Q: A tyrosine near the end of 5-hydroxyisourate hydrolase offers a binder a broad aromatic ring to rest against. That enzyme is the target: MSTETTASVSTHILDTSLGRPAEGVAISLSARAGRDARWEALGGSATDADGRCKDLPALPEGTTHVRLDFETEAYFLKPKKQNNQQAEAQQDAPANRDSGASGAFFPEVAITFAVTPGEHYHVPLLLNPFGYSVYRGS

The starting binder is a nanobody: QVQLVESGGGLVRPGGSLRLSCAASGSLSGIISMGWYRQAPGKQRELVARIRSNGYTEYADSVKGRFTISRDNAKNAVYLQMNSLKPEDTAVYYCNALILRDDLEQYWGQGTQVTVSS

A model of the two together, with the target as the first chain:
């Protein structure tokens, strides 16, 4: 019986409005085996203080496409710590206040990409209230 | 690694101008943007302006029309031309670079003080 390798995925979220990692962003991972297959939800994780997820689920064998769903609304609405205010309670970021009464403009970000078995995909998200950028790392 | 060195800060009257410079040294392979953030006392750090490797620029709403970011690719330097300065522009201005290799890396300069006061 032959053994096939699977692709792997990592991500990193930077809040570019503040120039710092985005902590506490929930991330869901989905996979599918073929262009026309249904998405299989694999579970998720949340970003740590460095803006990273350490415990995203492994991809199933045969996965050809991956989807990351970033739950950004709660992040934009939560108070945030400031570097120069040690021991203070978290404060609202300016971006969260600019979201208005209707919530965040980007309540979620969904990114779909193709994968090849045996390769690793580092896919950071650069995030602010007015826009986002997604890149594949080398 | 990458080092960023700012210059050009100082004291200026309202309505005046300053030009900030940031020189980058070290390997810039994988660079995706350079730019400027500022932090006033007791305030949260905020983006001022950013220029991406493809030339696309972004500005905070509070500085649009007054500040211009530019880049000299030959010197690996970025500049912030600040016109029509206001007291609310008073802050420490930090150069920032984002580089994506195997990982996303962020680099900061030491900061340069800009003070706008009569």
């Amino acid at each position: 019986m032959s053994t096939e390798t699977t692709a792997s995925v990592s991500t990193h979220i930077l809040d570019t409005s503040l120039g710092r990692p985005a902590e506490g962003v929930a991330i869901s991972l989905s996979a599918r085996a073929g262009r026309d297959a249904r998405w299989e939800a694999l579970g998720g994780s949340a970003t740590d203080a460095d803006g990273r997820c350490k415990d995203l689920p492994a991809l199933p064998e045969g996965t050809t496409h991956v989807r990351l769903d970033f739950e950004t609304e709660a992040y934009f609405l939560k108070p945030k710590k400031q570097n120069n205010q040690q021991a203070e309670a978290q404060q609202d970021a300016p971006a969260n206040r600019d979201s208005g009464a209707s919530g965040a403009f980007f309540p979620e970000v969904a990114i779909t990409f193709a994968v090849t078995p045996g390769e690793h995909y580092h896919v950071p998200l650069l995030l602010n209230p007015f826009g986002y950028s997604v890149y594949r790392g080398s | 690694q990458v080092q960023l060195v700012e210059s050009g800060g100082g004291l200026v009257r309202p309505g005046g101008s300053l030009r900030l410079s940031c020189a980058a040294s070290g390997s810039l392979s994988g660079i995706i943007s350079m730019g400027w953030y500022r932090q006033a006392p007791g305030k949260q750090r905020e983006l001022v302006a950013r220029i991406r490797s493809n030339g696309y620029t972004e500005y905070a709403d509070s500085v649009k029309g007054r500040f211009t970011i530019s880049r000299d690719n030959a010197k690996n330097a970025v500049y912030l031309q600040m016109n029509s300065l206001k007291p609310e522009d008073t802050a420490v201005y930090y150069c920032n670079a984002l580089i994506l290799r195997d990982d996303l890396e962020q680099y900061w300069g030491q900061g340069t003080q800009v003070t706008v006061s009569s």

How do they meet?

A: Every structure and outcome here is a computed prediction, with no binding measured. Numbering is sequential, not by an antibody scheme. The binder's CDR3 lies across the target's Leu14, His122 and Tyr135, while its framework holds target residues Thr16 to Gly19.

Q: Does the binder gain or lose affinity with phenylalanine in place of Leu98, valine in place of Leu100 and glycine in place of Asp103?

A: It is predicted to lose heavily, and no reliable pose emerges. In the incumbent, the best design so far, these CDR3 leucines touch the target's Leu14 and Tyr135 respectively, and Asp103 forms a salt bridge with the target's Arg52, which glycine cannot do.

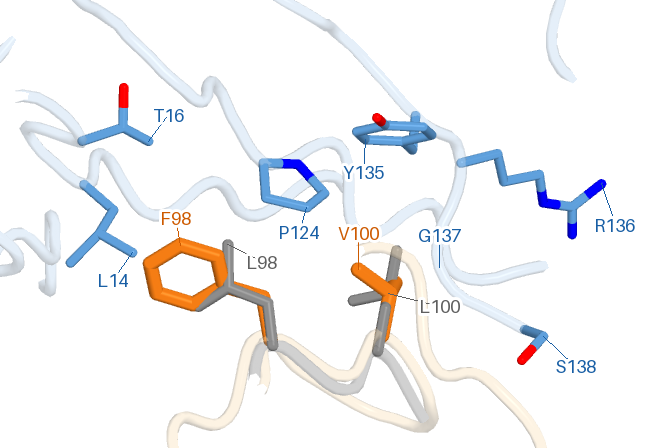
Phe98 and Val100 near target Leu14 and Tyr135, with old side chains gray, new ones orange and target residues blue. In every panel, a dashed line is a polar contact in that particular model; the text follows the consensus of the predictions, so the two can differ.

Q: How would binding shift with proline in place of the binder's Arg52, tyrosine in place of Leu98 and alanine in place of Leu100?

A: It would likely weaken sharply. The binder docks differently: CDR2 position 52 loses its hydrogen bond to target Ser133, Tyr98 reaches toward target Pro21, and Ala100 meets target Leu126 instead of Tyr135.

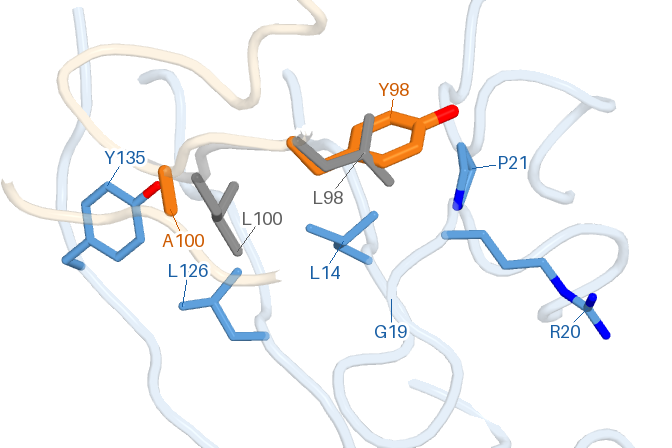
Tyr98 and Ala100 near target Leu14, Pro21 and Leu126, with the old binder laid onto the new pose.

Q: Do phenylalanine in place of Leu100, glutamate in place of Asp103 and lysine in place of Gln106 strengthen or weaken the complex?

A: They greatly weaken the modelled complex, leaving its geometry uncertain. All three alter CDR3 contact residues, including Gln106, which hydrogen-bonds to the target's Gly19 backbone, so none can be singled out.

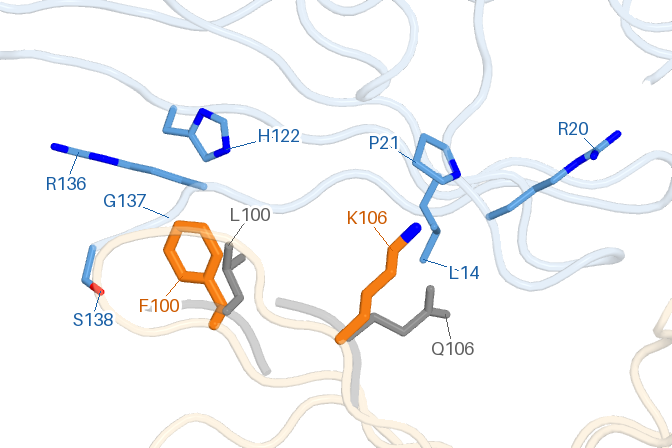
Phe100 and Lys106, overlaid on the earlier pose, near target Leu14, Arg20 and Gly137.

Q: Are tyrosine in place of Glu58, serine in place of Asp102 and aspartate in place of Gln106 favourable?

A: No, they are predicted to be very unfavourable, with no trustworthy pose. Glu58 in CDR2 and Asp102 in CDR3 only graze the target. Gln106 has more to lose, and aspartate may be too short to replace it.

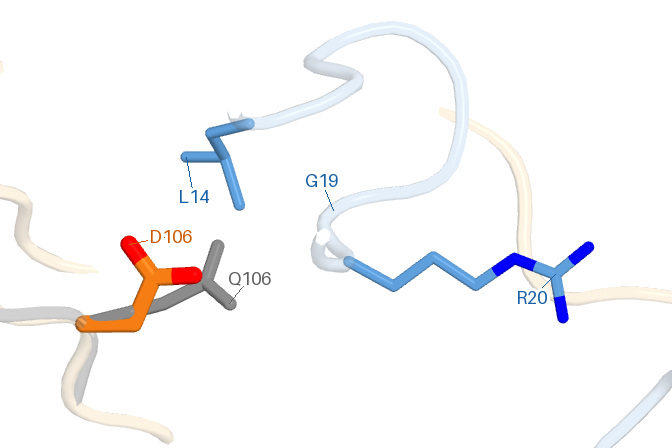
Asp106, overlaid on the earlier pose, near target Leu14, Gly19 and Arg20.

Q: With leucine in place of Ile31, should we expect improvement?

A: No, expect no meaningful change. Neither side chain at this CDR1 position holds the target, though the neighbouring Ile32 picks up target Leu126.

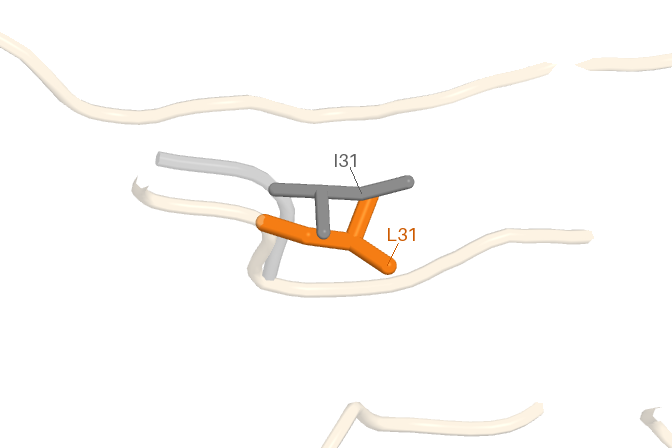
Leucine in place of Ile31, with no target residue close enough to draw.

Q: What is the effect of alanine in place of the binder's Arg52, phenylalanine in place of Leu100 and glycine in place of Asp102?

A: Strongly negative in the prediction, and the docking is unresolved. Alanine cannot keep the side-chain bond to target Ser133, and phenylalanine may crowd Leu100's spot by target Pro124 and Tyr135.

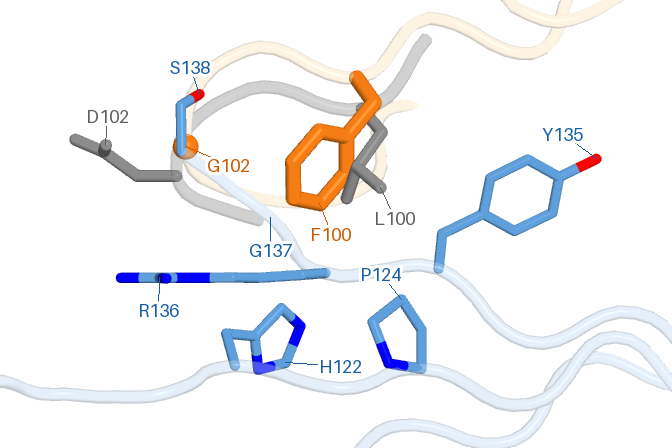
Phe100 and Gly102, overlaid on the earlier pose, near target Pro124, Tyr135 and Ser138.

Q: Does glutamate in place of the binder's Arg52 gain or lose affinity?

A: It gains predicted affinity, and this design becomes the incumbent. Glutamate keeps a hydrogen bond to target Ser133 and adds another to Tyr135, plausibly because a carboxylate accepts well from hydroxyls. The binder's Leu104 meanwhile slips off target Leu14.

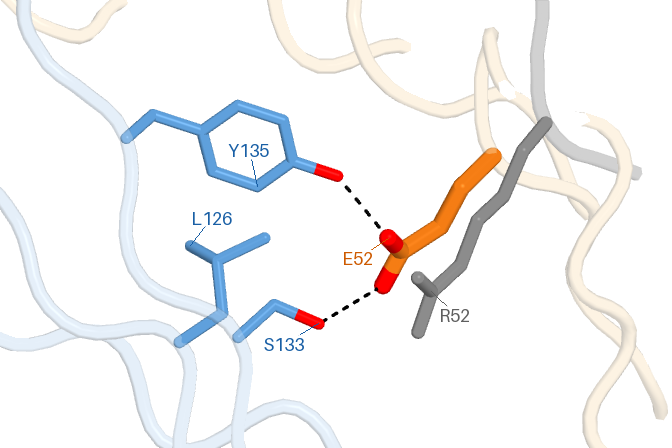
Glutamate in place of binder Arg52, near target Leu126, Ser133 and Tyr135.

Q: How would binding shift with glycine in place of Tyr56, leucine in place of Ile99 and glycine in place of Asp102?

A: It would probably strengthen, and all three mutations carry forward. Positions 56 in CDR2 and 99 in CDR3 make no lasting contact. Gly102 forms a backbone hydrogen bond with target Ser138, and Asp103 gains target His12, perhaps because glycine lets the loop settle. Yet Glu52 loses its hydrogen bonds and Leu100 leaves target Pro124. The credit cannot be divided.

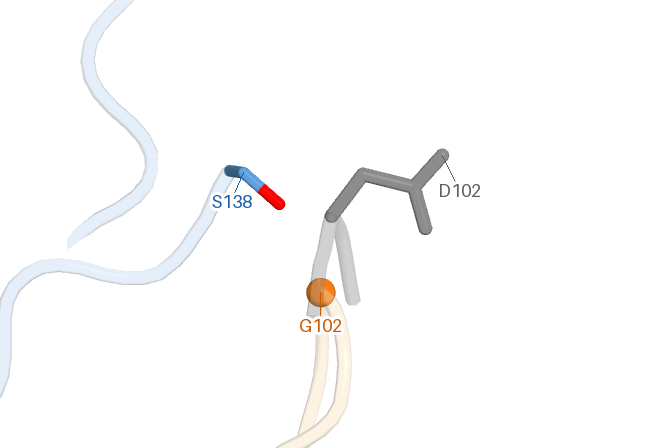
Glycine in place of Asp102, beside target Ser138.

Q: Do serine in place of Arg50, aspartate in place of Glu52 and leucine in place of Glu58 strengthen or weaken the complex?

A: They weaken it in the prediction. Within CDR2, Leu58 cannot keep the hydrogen bond Glu58 now makes to target Asn128, and Ser50 loses a light touch on target Thr16 and Leu126. Position 52 is unengaged either way.

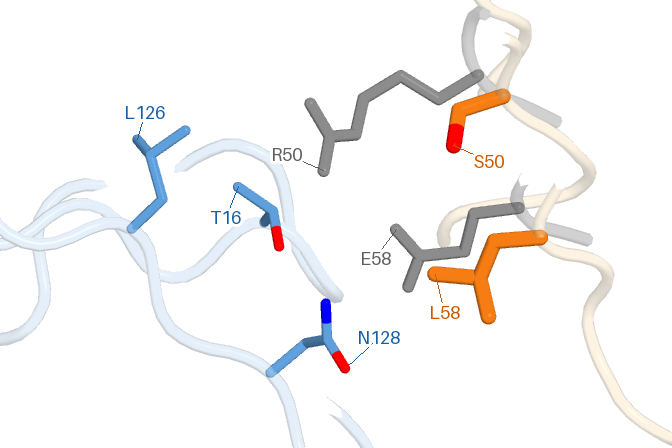
Ser50 and Leu58 near target Thr16, Leu126 and Asn128.

Q: Is leucine in place of Met34 favourable?

A: It is predicted to be neutral, so the incumbent stays. Neither residue at this CDR1 position engages the target.

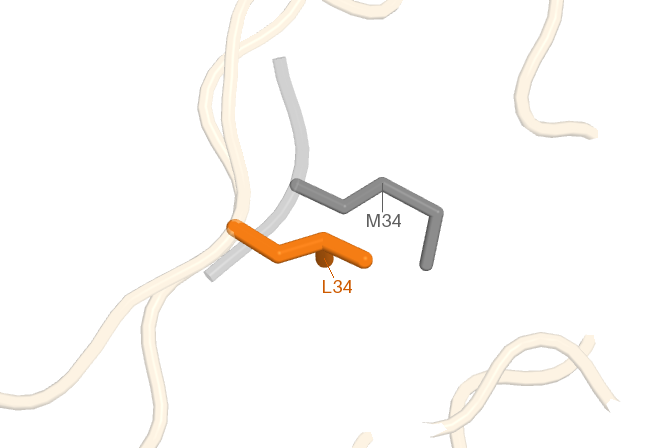
Leucine in place of Met34, with no target residue within drawing range.

Q: Should we expect improvement from methionine in place of Leu98, phenylalanine in place of Leu100 and tyrosine in place of Asp103?

A: No, expect a steep decline. Met98 trades target Leu126 for Thr16, and Phe100 touches more of the target around Tyr135. But Tyr103 merely brushes target His122, giving up the histidine hydrogen bonds and the salt bridge. Extra packing apparently cannot compensate.

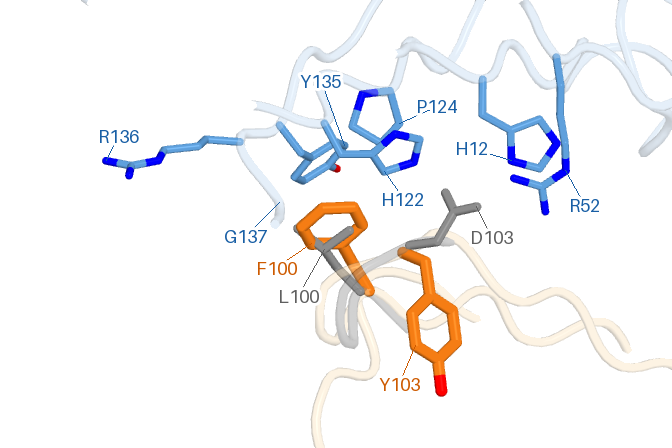
Phe100 and Tyr103 near target His12, Arg52, His122 and Tyr135.

Q: What is the effect of leucine in place of Ile31 on the present incumbent?

A: Neutral, as predicted before. The position still has no steady partner, and the mutation is not kept.

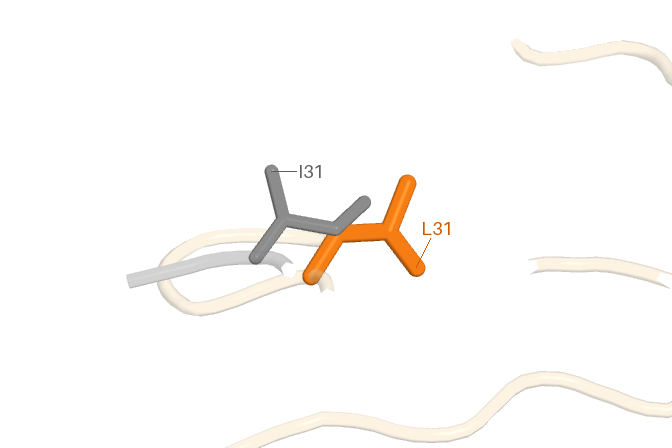
Leucine in place of Ile31, with no target residue near enough to show.

Q: Is affinity gained or lost with histidine in place of Arg50, isoleucine in place of Leu98 and glutamine in place of Asp103?

A: Predicted affinity falls. His50 and Ile98 lose target Leu126. Uncharged Gln103 hydrogen-bonds to target Arg52 but lacks the salt bridge and histidine contacts, and Gly102 releases target Ser138. Contacts regained by Glu52 and Leu100 seem insufficient.

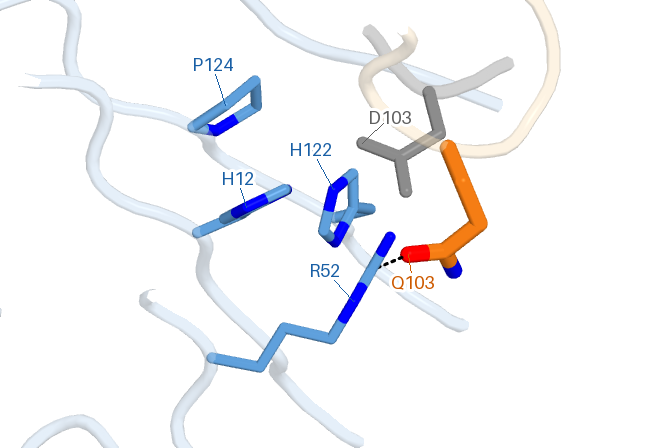
Glutamine in place of Asp103, near target His12, Arg52 and His122.

Q: How would binding shift with lysine in place of Glu52, leucine in place of Glu58 and glutamine in place of Leu100?

A: It would likely weaken greatly, and no dependable pose is found. The mutations reverse a charge, remove the side chain that bonds to target Asn128, and make the partner of target Tyr135 polar. Any could contribute.

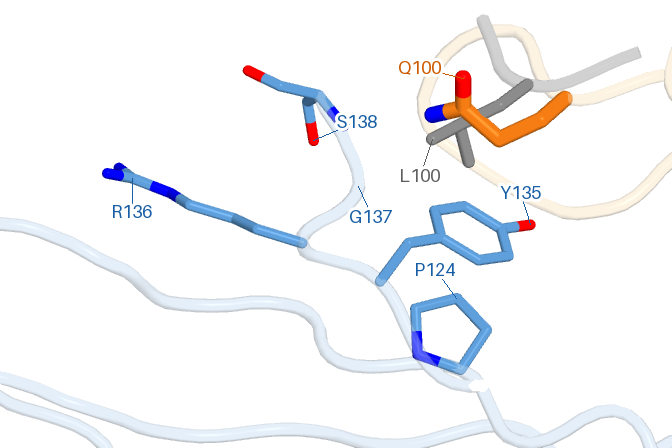
Glutamine in place of Leu100, near target Pro124 and Tyr135.

Q: Do leucine in place of Ile31, leucine in place of Met34 and tryptophan in place of Leu104 strengthen or weaken the complex?

A: They strengthen the modelled complex, giving a new incumbent. In CDR3, Leu104 lies against target His12, Pro124 and Leu126. Tryptophan gives up Pro124 but adds Ile13, Leu14 and Pro21, and hydrogen-bonds to the His12 backbone. Since each CDR1 mutation is neutral alone, the large indole ring probably supplies the gain.

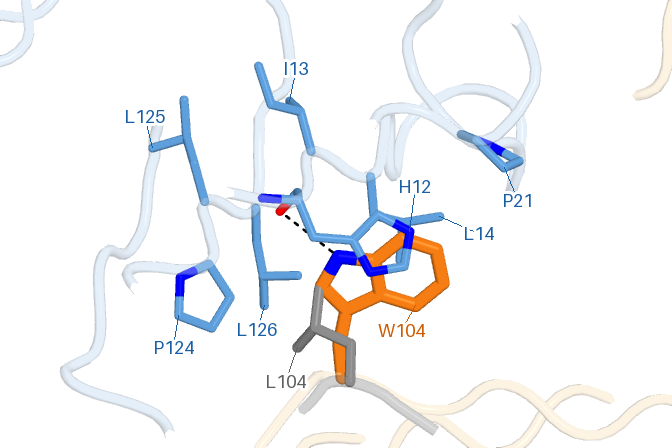
Tryptophan in place of Leu104, among target His12, Ile13, Leu14, Pro21 and Leu126.

Q: Are tyrosine in place of Arg50, isoleucine in place of Leu98 and arginine in place of Trp104 favourable?

A: No, the prediction is far worse, with no convincing pose. Arg50 now hydrogen-bonds to target Thr16, while Leu98 and Trp104 share target Leu14 and Leu126. A charged arginine probably suits that greasy patch poorly, though its effect is not isolated.

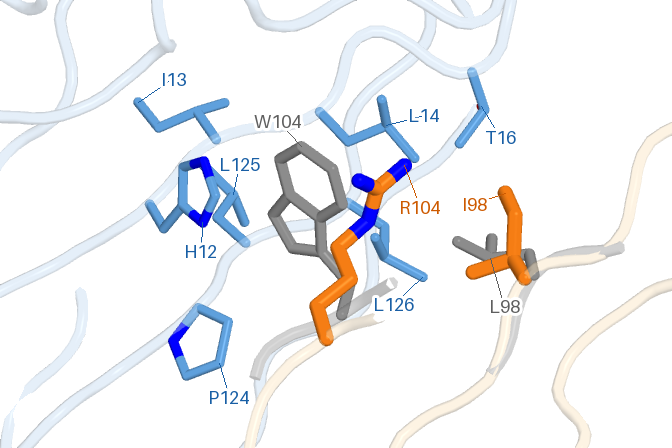
Ile98 and Arg104, overlaid on the earlier pose, near target His12, Leu14 and Leu126.

Q: Should we expect improvement from arginine in place of Asp103?

A: No, expect a large decline. Arg103 still touches target His122, but the histidine hydrogen bonds vanish, and its positive charge sits beside target Arg52, likely turning attraction into repulsion. Gln106 also loses its packing against target Gly19.

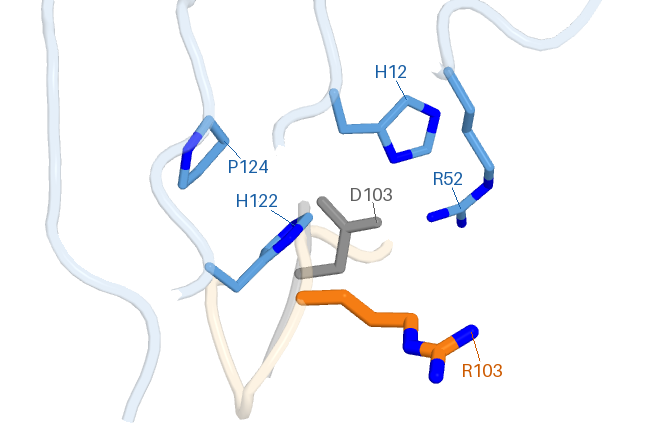
Arginine in place of Asp103, near target His12, Arg52 and His122.

Q: Which design is best overall?

A: The one with Leu31, Leu34, Glu52, Gly56, Leu99, Gly102 and Trp104, predicted to bind far better than the start, with a confidently modelled interface: QVQLVESGGGLVRPGGSLRLSCAASGSLSGLISLGWYRQAPGKQRELVARIESNGGTEYADSVKGRFTISRDNAKNAVYLQMNSLKPEDTAVYYCNALLLRGDWEQYWGQGTQVTVSS

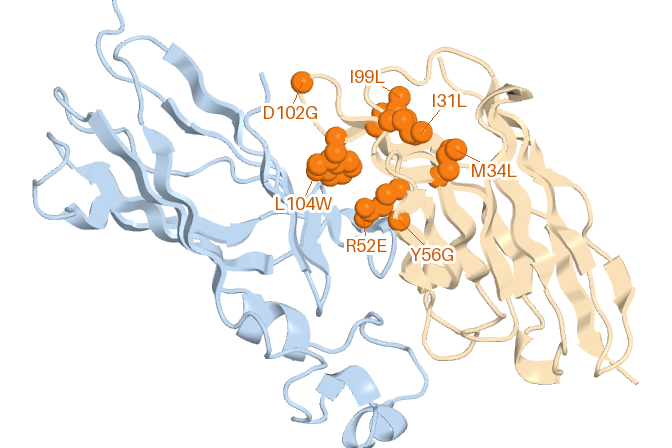
The final complex, target pale blue and binder pale orange, with side chains that differ from the start as orange spheres.

Q: What does this target want from a binder?

A: The predictions favour aspartate at binder position 103, facing target His12, Arg52 and His122, and tryptophan at 104, covering the patch around target Leu14. They favour keeping Leu98, Leu100 and Gln106, with Gly102 bonding to target Ser138, although these are only changed in combinations. Glutamate helps at binder position 52, but its contacts do not persist. The binder's Tyr37, Arg45, Leu47 and Arg50 hold the target's Thr16 to Gly19 stretch, largely through its backbone. Leucine at 31 or 34 matters little alone. The predictions argue against losing the negative charge at 103, and most clearly against reversing it.